# Substitutions in a minibinder against a PadR family regulator

The target was a DNA-binding PadR family transcriptional regulator from Sphingopyxis sp. JAI128.

Target sequence: MTGELRRGSLVIAVLCGLQEERSGGALKVRLADSGVSITEGALYPMLRRLEVQGLLQSQWRMHDSRKKRFYLLTPDGQRARDFLLSNWRTFDTAFEGLRS

Starting minibinder: DDERRRRRSSPFRDMRRAAKRLMRIVRRRARDGGDSPDEVARAAALAVFYAAFYLLDPDEAERLLRRLQ

Predicted structure:
Amino acid sequence: MTGELRRGSLVIAVLCGLQEERSGGALKVRLADSGVSITEGALYPMLRRLEVQGLLQSQWRMHDSRKKRFYLLTPDGQRARDFLLSNWRTFDTAFEGLRS
Amino acid sequence: DDERRRRRSSPFRDMRRAAKRLMRIVRRRARDGGDSPDEVARAAALAVFYAAFYLLDPDEAERLLRRLQ
Repeated sequence: MTGELRRGSLVIAVLCGLQEERSGGALKVRLADSGVSITEGALYPMLRRLEVQGLLQSQWRMHDSRKKRFYLLTPDGQRARDFLLSNWRTFDTAFEGLRS
Repeated sequence: DDERRRRRSSPFRDMRRAAKRLMRIVRRRARDGGDSPDEVARAAALAVFYAAFYLLDPDEAERLLRRLQ
């Protein structure tokens, strides 16, 4: 269960990092700026799986004269993000209580 | 009839249903039946992270629930 929970936390971070459309590289930078380190080898398979599940969609776009793949949340992805965030406070309170 | 219920559910609905099942299992196995505020909070936290994992890998998430039942 522990490894699955850790991957769940990364999913939450990814959904939050796509409040707006981003390329995969820009998303990785955004996550790192917030203190969430994830390798490309972990990030891109996660993005693919979330897209297969219908939570993300992607499009090729021209950016600086190059084609890049950009990701954004679908309506289902937005609902999932909002559900997870609305329940996050309960976890944080419980964890801090155990540390005191 | 059942054909409409067999249409693919949204990933969000499936995830929520599985997370509720996990909460029930965790609370049922707590010494006090999971009714104390601390046990409710612990079960909810586990459910949040489990729900997020479900979005990544629903087949493995379902296998985990079956092992716990």

All structures and binding outcomes were computational predictions, and none was measured in the laboratory.

## L46A

The L46A mutant's predicted binding paralleled that of the starting sequence, which remained the working design. In binder helix 3, L46 had only grazed target L5, and the smaller alanine settled against the same residue. Elsewhere, binder M15 and A19 gained contacts, while the salt bridge from binder D57 to target R49 was lost. The leucine side chain appeared dispensable.

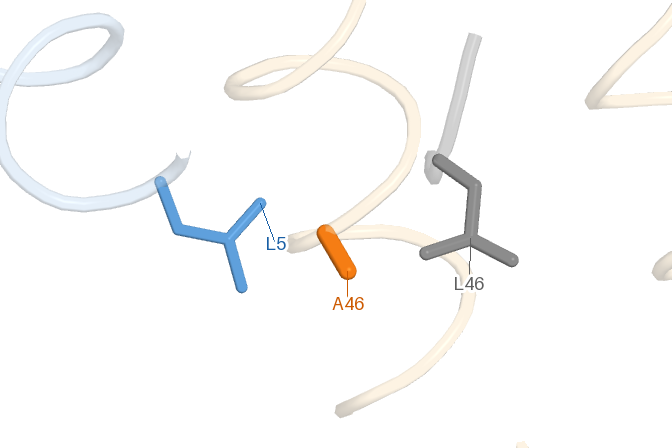
Binder change L46A beside target L5, with the old side chain in gray, the new one in orange and target residues in blue. Here and below, any dashes link polar atoms that lie close in one sampled model; some don't hold up in repeat predictions, and the text doesn't count them.

## L46I, F53Q and L55I

The predicted effect of L46I, F53Q and L55I on binding was a large reduction, and the mutant was discarded. No reliable bound arrangement was found, so the new contacts were unknown. Binder F53 had lain against target E4 and R7, and binder L55 against target L55. Replacing a ring with a polar amide may have cost packing, and two β-branched isoleucines may have strained helix 3, but these effects could not be separated.

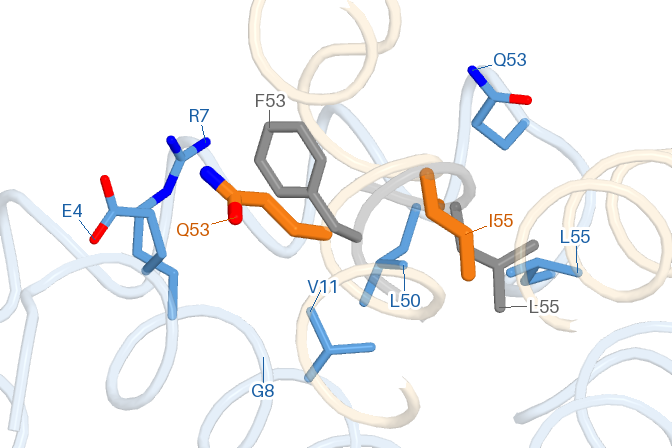
Binder changes L55I and F53Q with target E4, R7, V11 and L55.

## A44L and F49A

For A44L with F49A, the predicted binding verdict was steady, and neither change was kept. Position 44 of helix 3 made no lasting target contact with either side chain. Binder F49 had rested on target L5, S9, I12 and W88, whereas alanine only brushed L5, G8, S9 and I12. Loss of so large a hydrophobic group was surprisingly well tolerated, perhaps offset by new contacts from binder P11, M15 and A19.

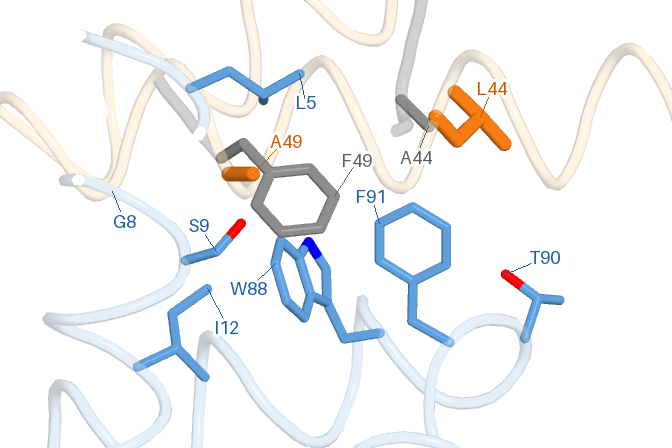
Binder changes F49A and A44L with target L5, S9, I12, W88 and F91.

## R16Q, F49P and F53L

For the R16Q, F49P and F53L mutant, the predicted strength of binding shrank, and the working design was retained. Binder Q16, in helix 2, still met target F83, and binder L53 still met target E4 and R7. Proline at 49 touched target L5 and G8 but gave up S9, I12 and W88. Since alanine had been tolerated there, proline's disruption of helical hydrogen bonding was a plausible cause, although the other changes could have contributed.

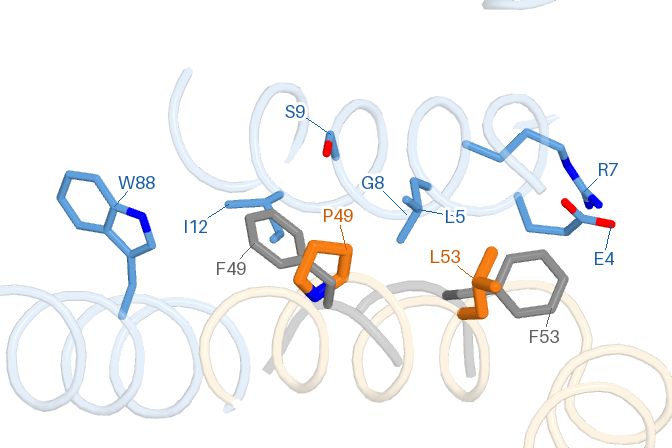
Binder changes F49P and F53L with target E4, L5, R7, G8, I12 and W88.

## Y50F

With Y50F installed, the design was predicted to be a superior binder, and it became the working design. Both rings at this helix 3 position made only slight contact with target L5, and the sole gain was between binder M15 and target A80. The contacts did not readily explain the improvement. Removing the hydroxyl may have suited a largely nonpolar environment.

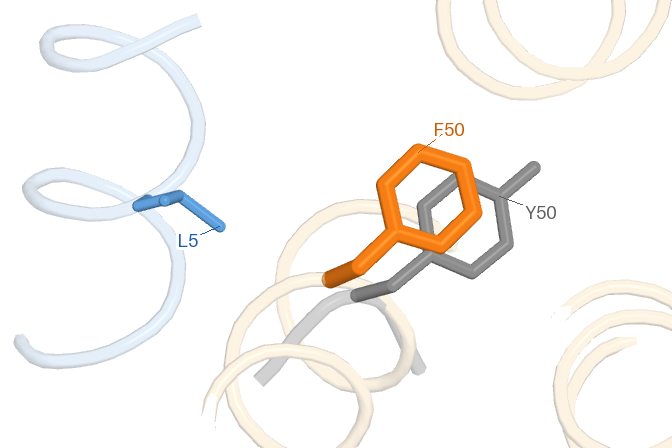
Binder change Y50F beside target L5.

## A44L, A52G and F53Y

Under A44L, A52G and F53Y, the predicted affinity moved upward, and all three changes were carried forward. Binder position 44, which now touched target F91, kept that contact as leucine, and Y53 kept those with target E4 and R7. Binder A52 had sat against target G8, V11, I12 and L84, which glycine touched only lightly.

New contacts formed between binder F12 and target D76, and between binder L55 and target V11. Removing a methyl group opposite target G8 may have let the helices settle together, while leucine offered F91 more nonpolar surface. No single change could be credited.

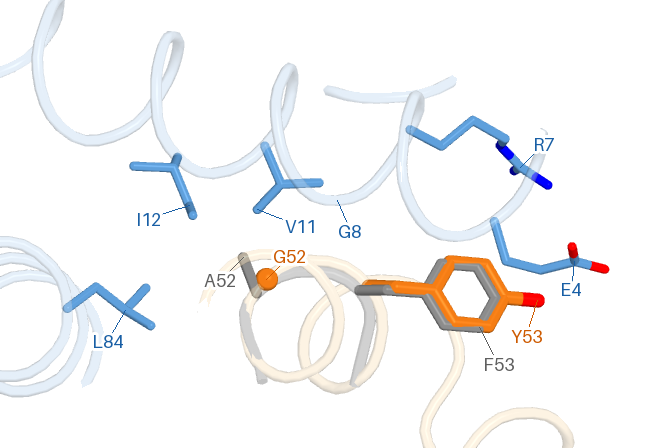
Binder changes A52G and F53Y with target E4, R7, G8, V11, I12 and L84.

## F12L and L44V

The F12L and L44V mutant's predicted binding fell far short of the working design's, and it was set aside. In helix 2, binder F12 had spanned target D76, R79, A80 and F83, but leucine reached only R79 and A80. The neighboring hydrogen bond from binder S10 to target D76 also disappeared. Binder V44 still touched target F91. Loss of the broad aromatic face seemed the likelier cause, though valine's weaker helix preference may have added to it.

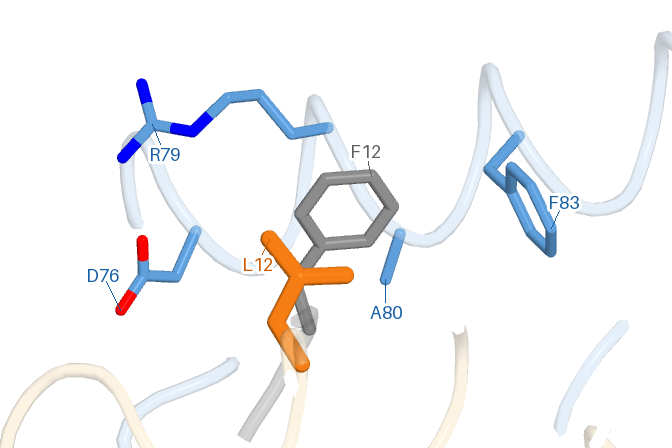
Binder change F12L with target D76, R79, A80 and F83.

## A45M and Y53F

The predicted effect of A45M and Y53F on binding was an improvement, and this mutant became the working design. In helix 3, binder A45 had reached only target W88, whereas methionine extended across W88, F91, D92 and F95. Binder M23 and D38 also gained contacts with target F91 and F95, respectively.

Restoring phenylalanine at 53 left its contacts with target E4 and R7 intact. The contacts therefore pointed to methionine, whose long, flexible, nonpolar chain can fit among aromatic rings, although it was not tested alone.

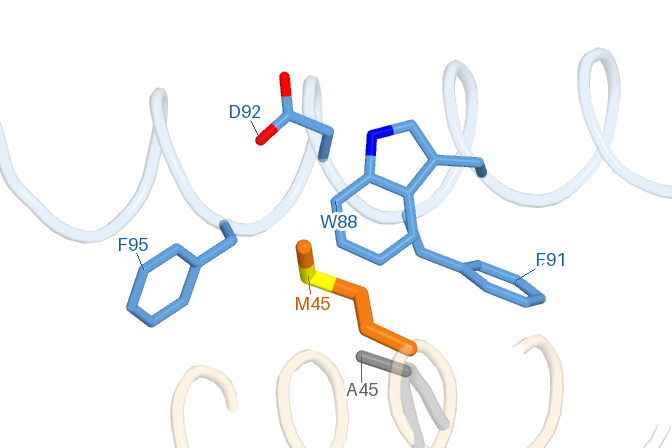
Binder change A45M with target W88, F91, D92 and F95.

## R7M, L46I and L55F

For R7M, L46I and L55F, the predicted binding verdict was much worse, and the changes were dropped. Binder position 7, in helix 1, had no stable target contact before or after, and binder I46 leaned more firmly on target L5. Binder L55 had fitted against target V11, L55 and A80. Phenylalanine lost V11 and reached F83 and L84, while binder F12 lost target F83 and binder M15 lost target A80. The larger ring may have crowded helix 2 away from its site.

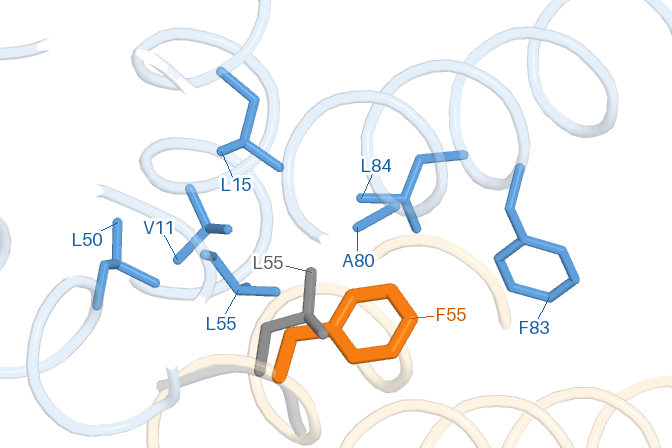
Binder change L55F with target V11, L55, A80, F83 and L84.

## F50L, F53W and L56M

For the F50L, F53W and L56M mutant, the predicted strength of binding shrank sharply, and the working design stood. No dependable complex was modelled. Previously, binder F50 had skimmed target M1 and L5, and binder F53 had covered target E4 and R7. Binder L56 had nestled among target R7, V11, M46, R49 and L50, with a backbone hydrogen bond to R49. All three replacements were hydrophobic, suggesting that shape mattered along this stretch of helix 3.

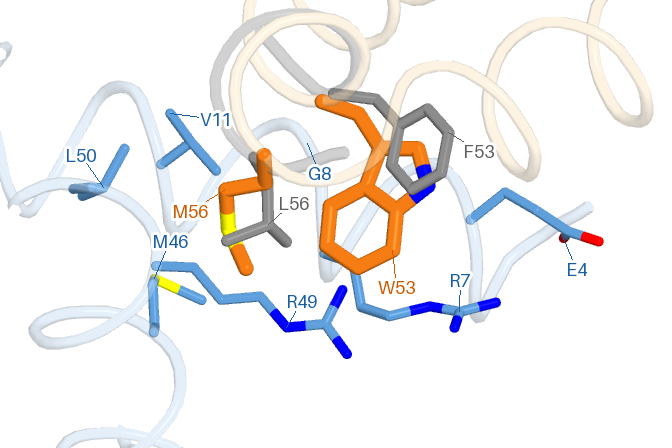
Binder changes L56M and F53W with target E4, R7, V11, M46, R49 and L50.

## D38E

With D38E installed, the design was predicted to be an equivalent binder, and the change was not adopted. Near the start of helix 3, binder D38 had touched target F95 and L98, while glutamate touched only F95. Both side chains were acidic, and the L98 contact seemed to contribute little.

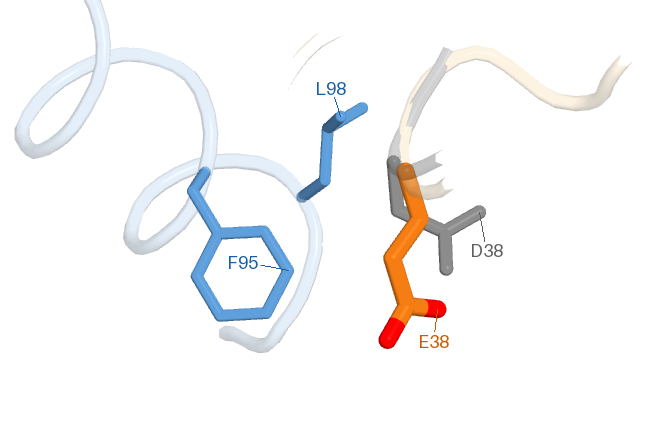
Binder change D38E with target F95 and L98.

## D57F

Under D57F, the predicted affinity moved steeply downward, so aspartate was retained. Binder D57, in the loop after helix 3, had formed a salt bridge with target R49. Phenylalanine lay against that arginine but could not pair with its charge, and binder F12, M15 and A19 each lost a contact. Because the L46A mutant had lost the bridge without penalty, a bulky ring disturbing the loop may also have mattered.

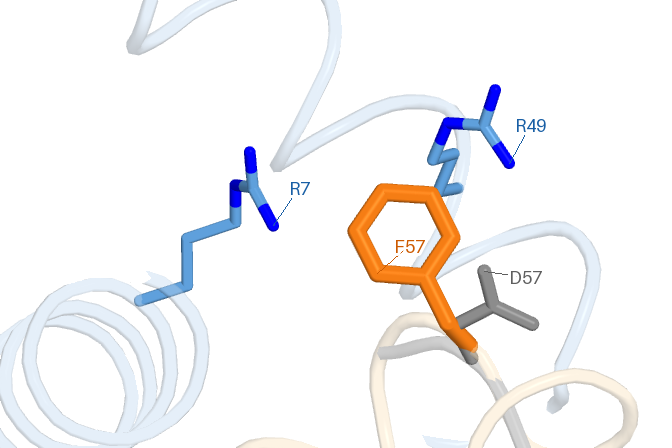
Binder change D57F with target R7 and R49.

## S10E, F12Y and F50Y

The S10E, F12Y and F50Y mutant underperformed the working design in predicted binding and was not kept. Binder S10, in the loop before helix 2, had lightly touched target D76. Glutamate made no stable contact, possibly through repulsion between like charges. Binder Y12 kept target R79, A80 and F83 but lost D76, and binder Y50 grazed only target L5. That last change reversed an earlier gain and could have explained some of the decline.

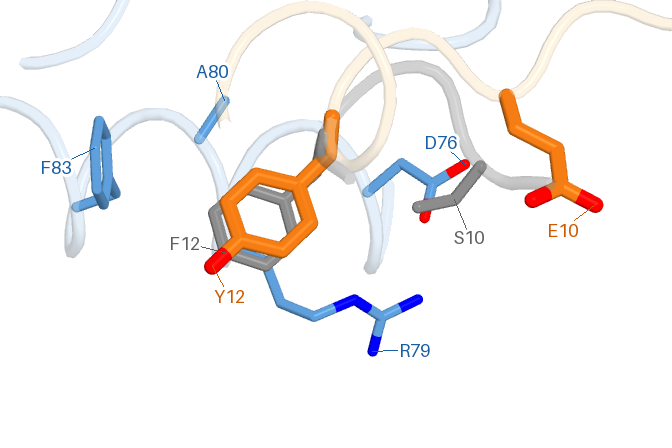
Binder changes F12Y and S10E with target D76, R79, A80 and F83.

## F50I

The predicted effect of F50I on binding was a large reduction, and phenylalanine was kept. Isoleucine pressed more closely on target L5 than the ring had, yet binder P11 and F12 lost target D76, and binder M23 lost target F91. These distant losses suggested that the flat ring helped hold the binder's shape or orientation in a way that a β-branched side chain could not.

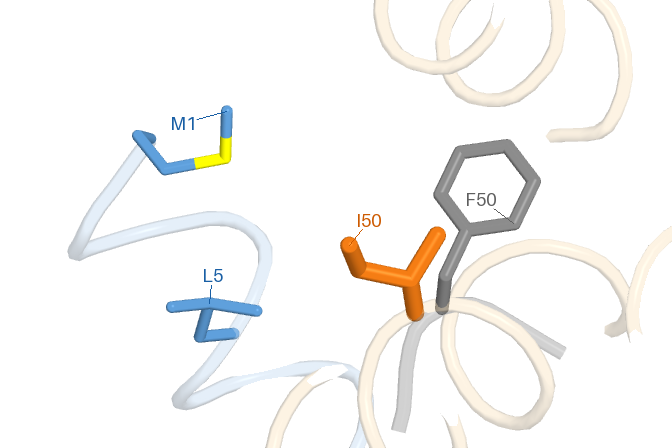
Binder change F50I with target M1 and L5.

## L46A and A51L

For L46A with A51L, the predicted binding verdict was steady, and the working design was unchanged. Binder position 46 stayed in marginal contact with target L5. Nearby in helix 3, leucine at 51 turned a light touch on target L84 into firm contact. However, binder D38 and A41 lost target F95, and binder M45 lost target F91, which may have cancelled any benefit.

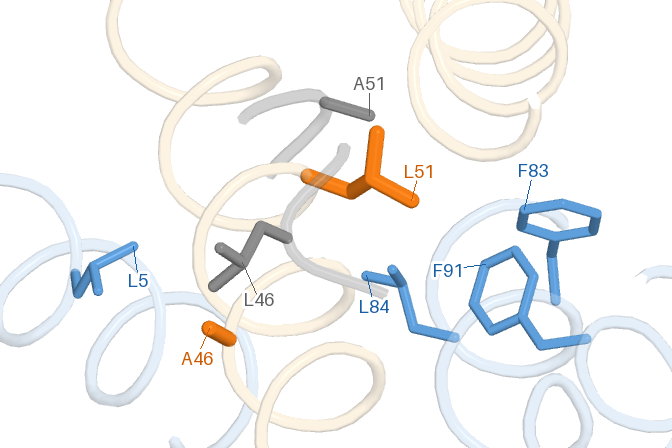
Binder changes A51L and L46A with target L5, F83, L84 and F91.

## F12I, L44K and L56M

For the F12I, L44K and L56M mutant, the predicted strength of binding shrank greatly, and the changes were rejected. Isoleucine at binder position 12, like leucine earlier, lost target D76 and F83. Charged K44 only skimmed target F91, a ring well suited to the leucine it replaced. Binder M56 lost target L50 and the backbone hydrogen bond to target R49. Each change weakened a different patch, so the cause may have been shared.

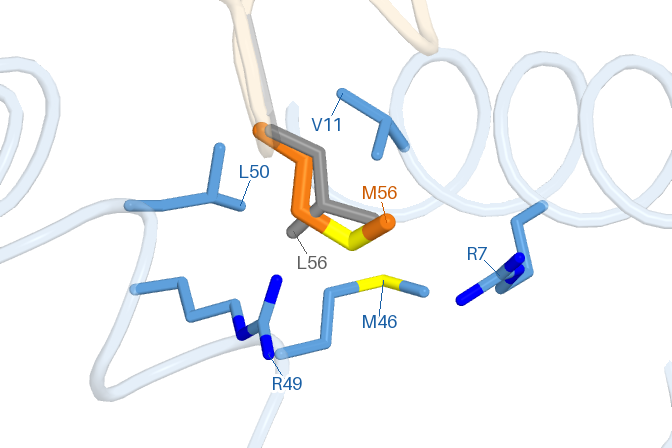
Binder change L56M with target R7, V11, M46, R49 and L50.

## Final design and target preferences

The best design overall came from the A45M and Y53F mutant and differed from the start by A44L, A45M, Y50F and A52G. Its predicted binding was far better than that of the starting sequence, and its interface was modelled with confidence.

Final minibinder: DDERRRRRSSPFRDMRRAAKRLMRIVRRRARDGGDSPDEVARALMLAVFFAGFYLLDPDEAERLLRRLQ

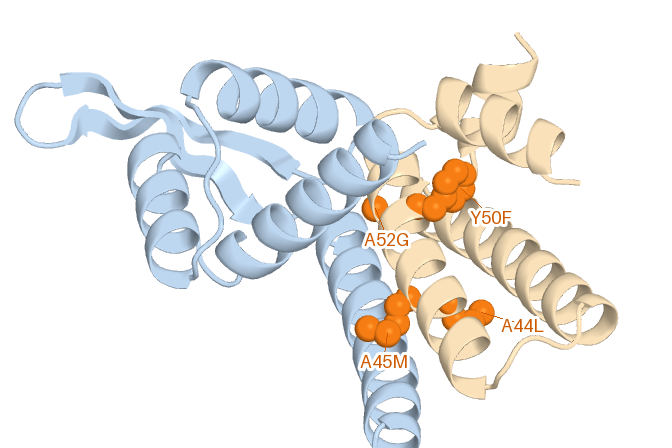
The final complex, with the target in pale blue, the binder in pale orange and side chains that differ from the start as orange spheres.

The predictions favored a mostly nonpolar interface carried by binder helices 2 and 3. On helix 2, they favored phenylalanine at 12 across target D76, R79, A80 and F83, supported by binder M15. On helix 3, binder L44, M45 and V48 together covered the aromatic patch of target W88, F91 and F95. The best design also had glycine at 52 facing target G8, phenylalanine at 53 against target E4 and R7, and leucines at 55 and 56 around target V11. Most of these preferences were inferred from combined changes. Single changes supported phenylalanine at 50, despite its slight target contact, and aspartate at 57 opposite target R49.

Binder positions 38, 46 and 51 tolerated some variation, and 49 accepted alanine in one mutant. The predictions disfavored isoleucine or tyrosine at 50 and phenylalanine at 57. Less certainly, they argued against aliphatic residues at 12, valine or lysine at 44, proline at 49, isoleucine or phenylalanine at 55, and methionine at 56. Added hydrophobic contact in one place did not ensure better predicted binding when contacts elsewhere were lost.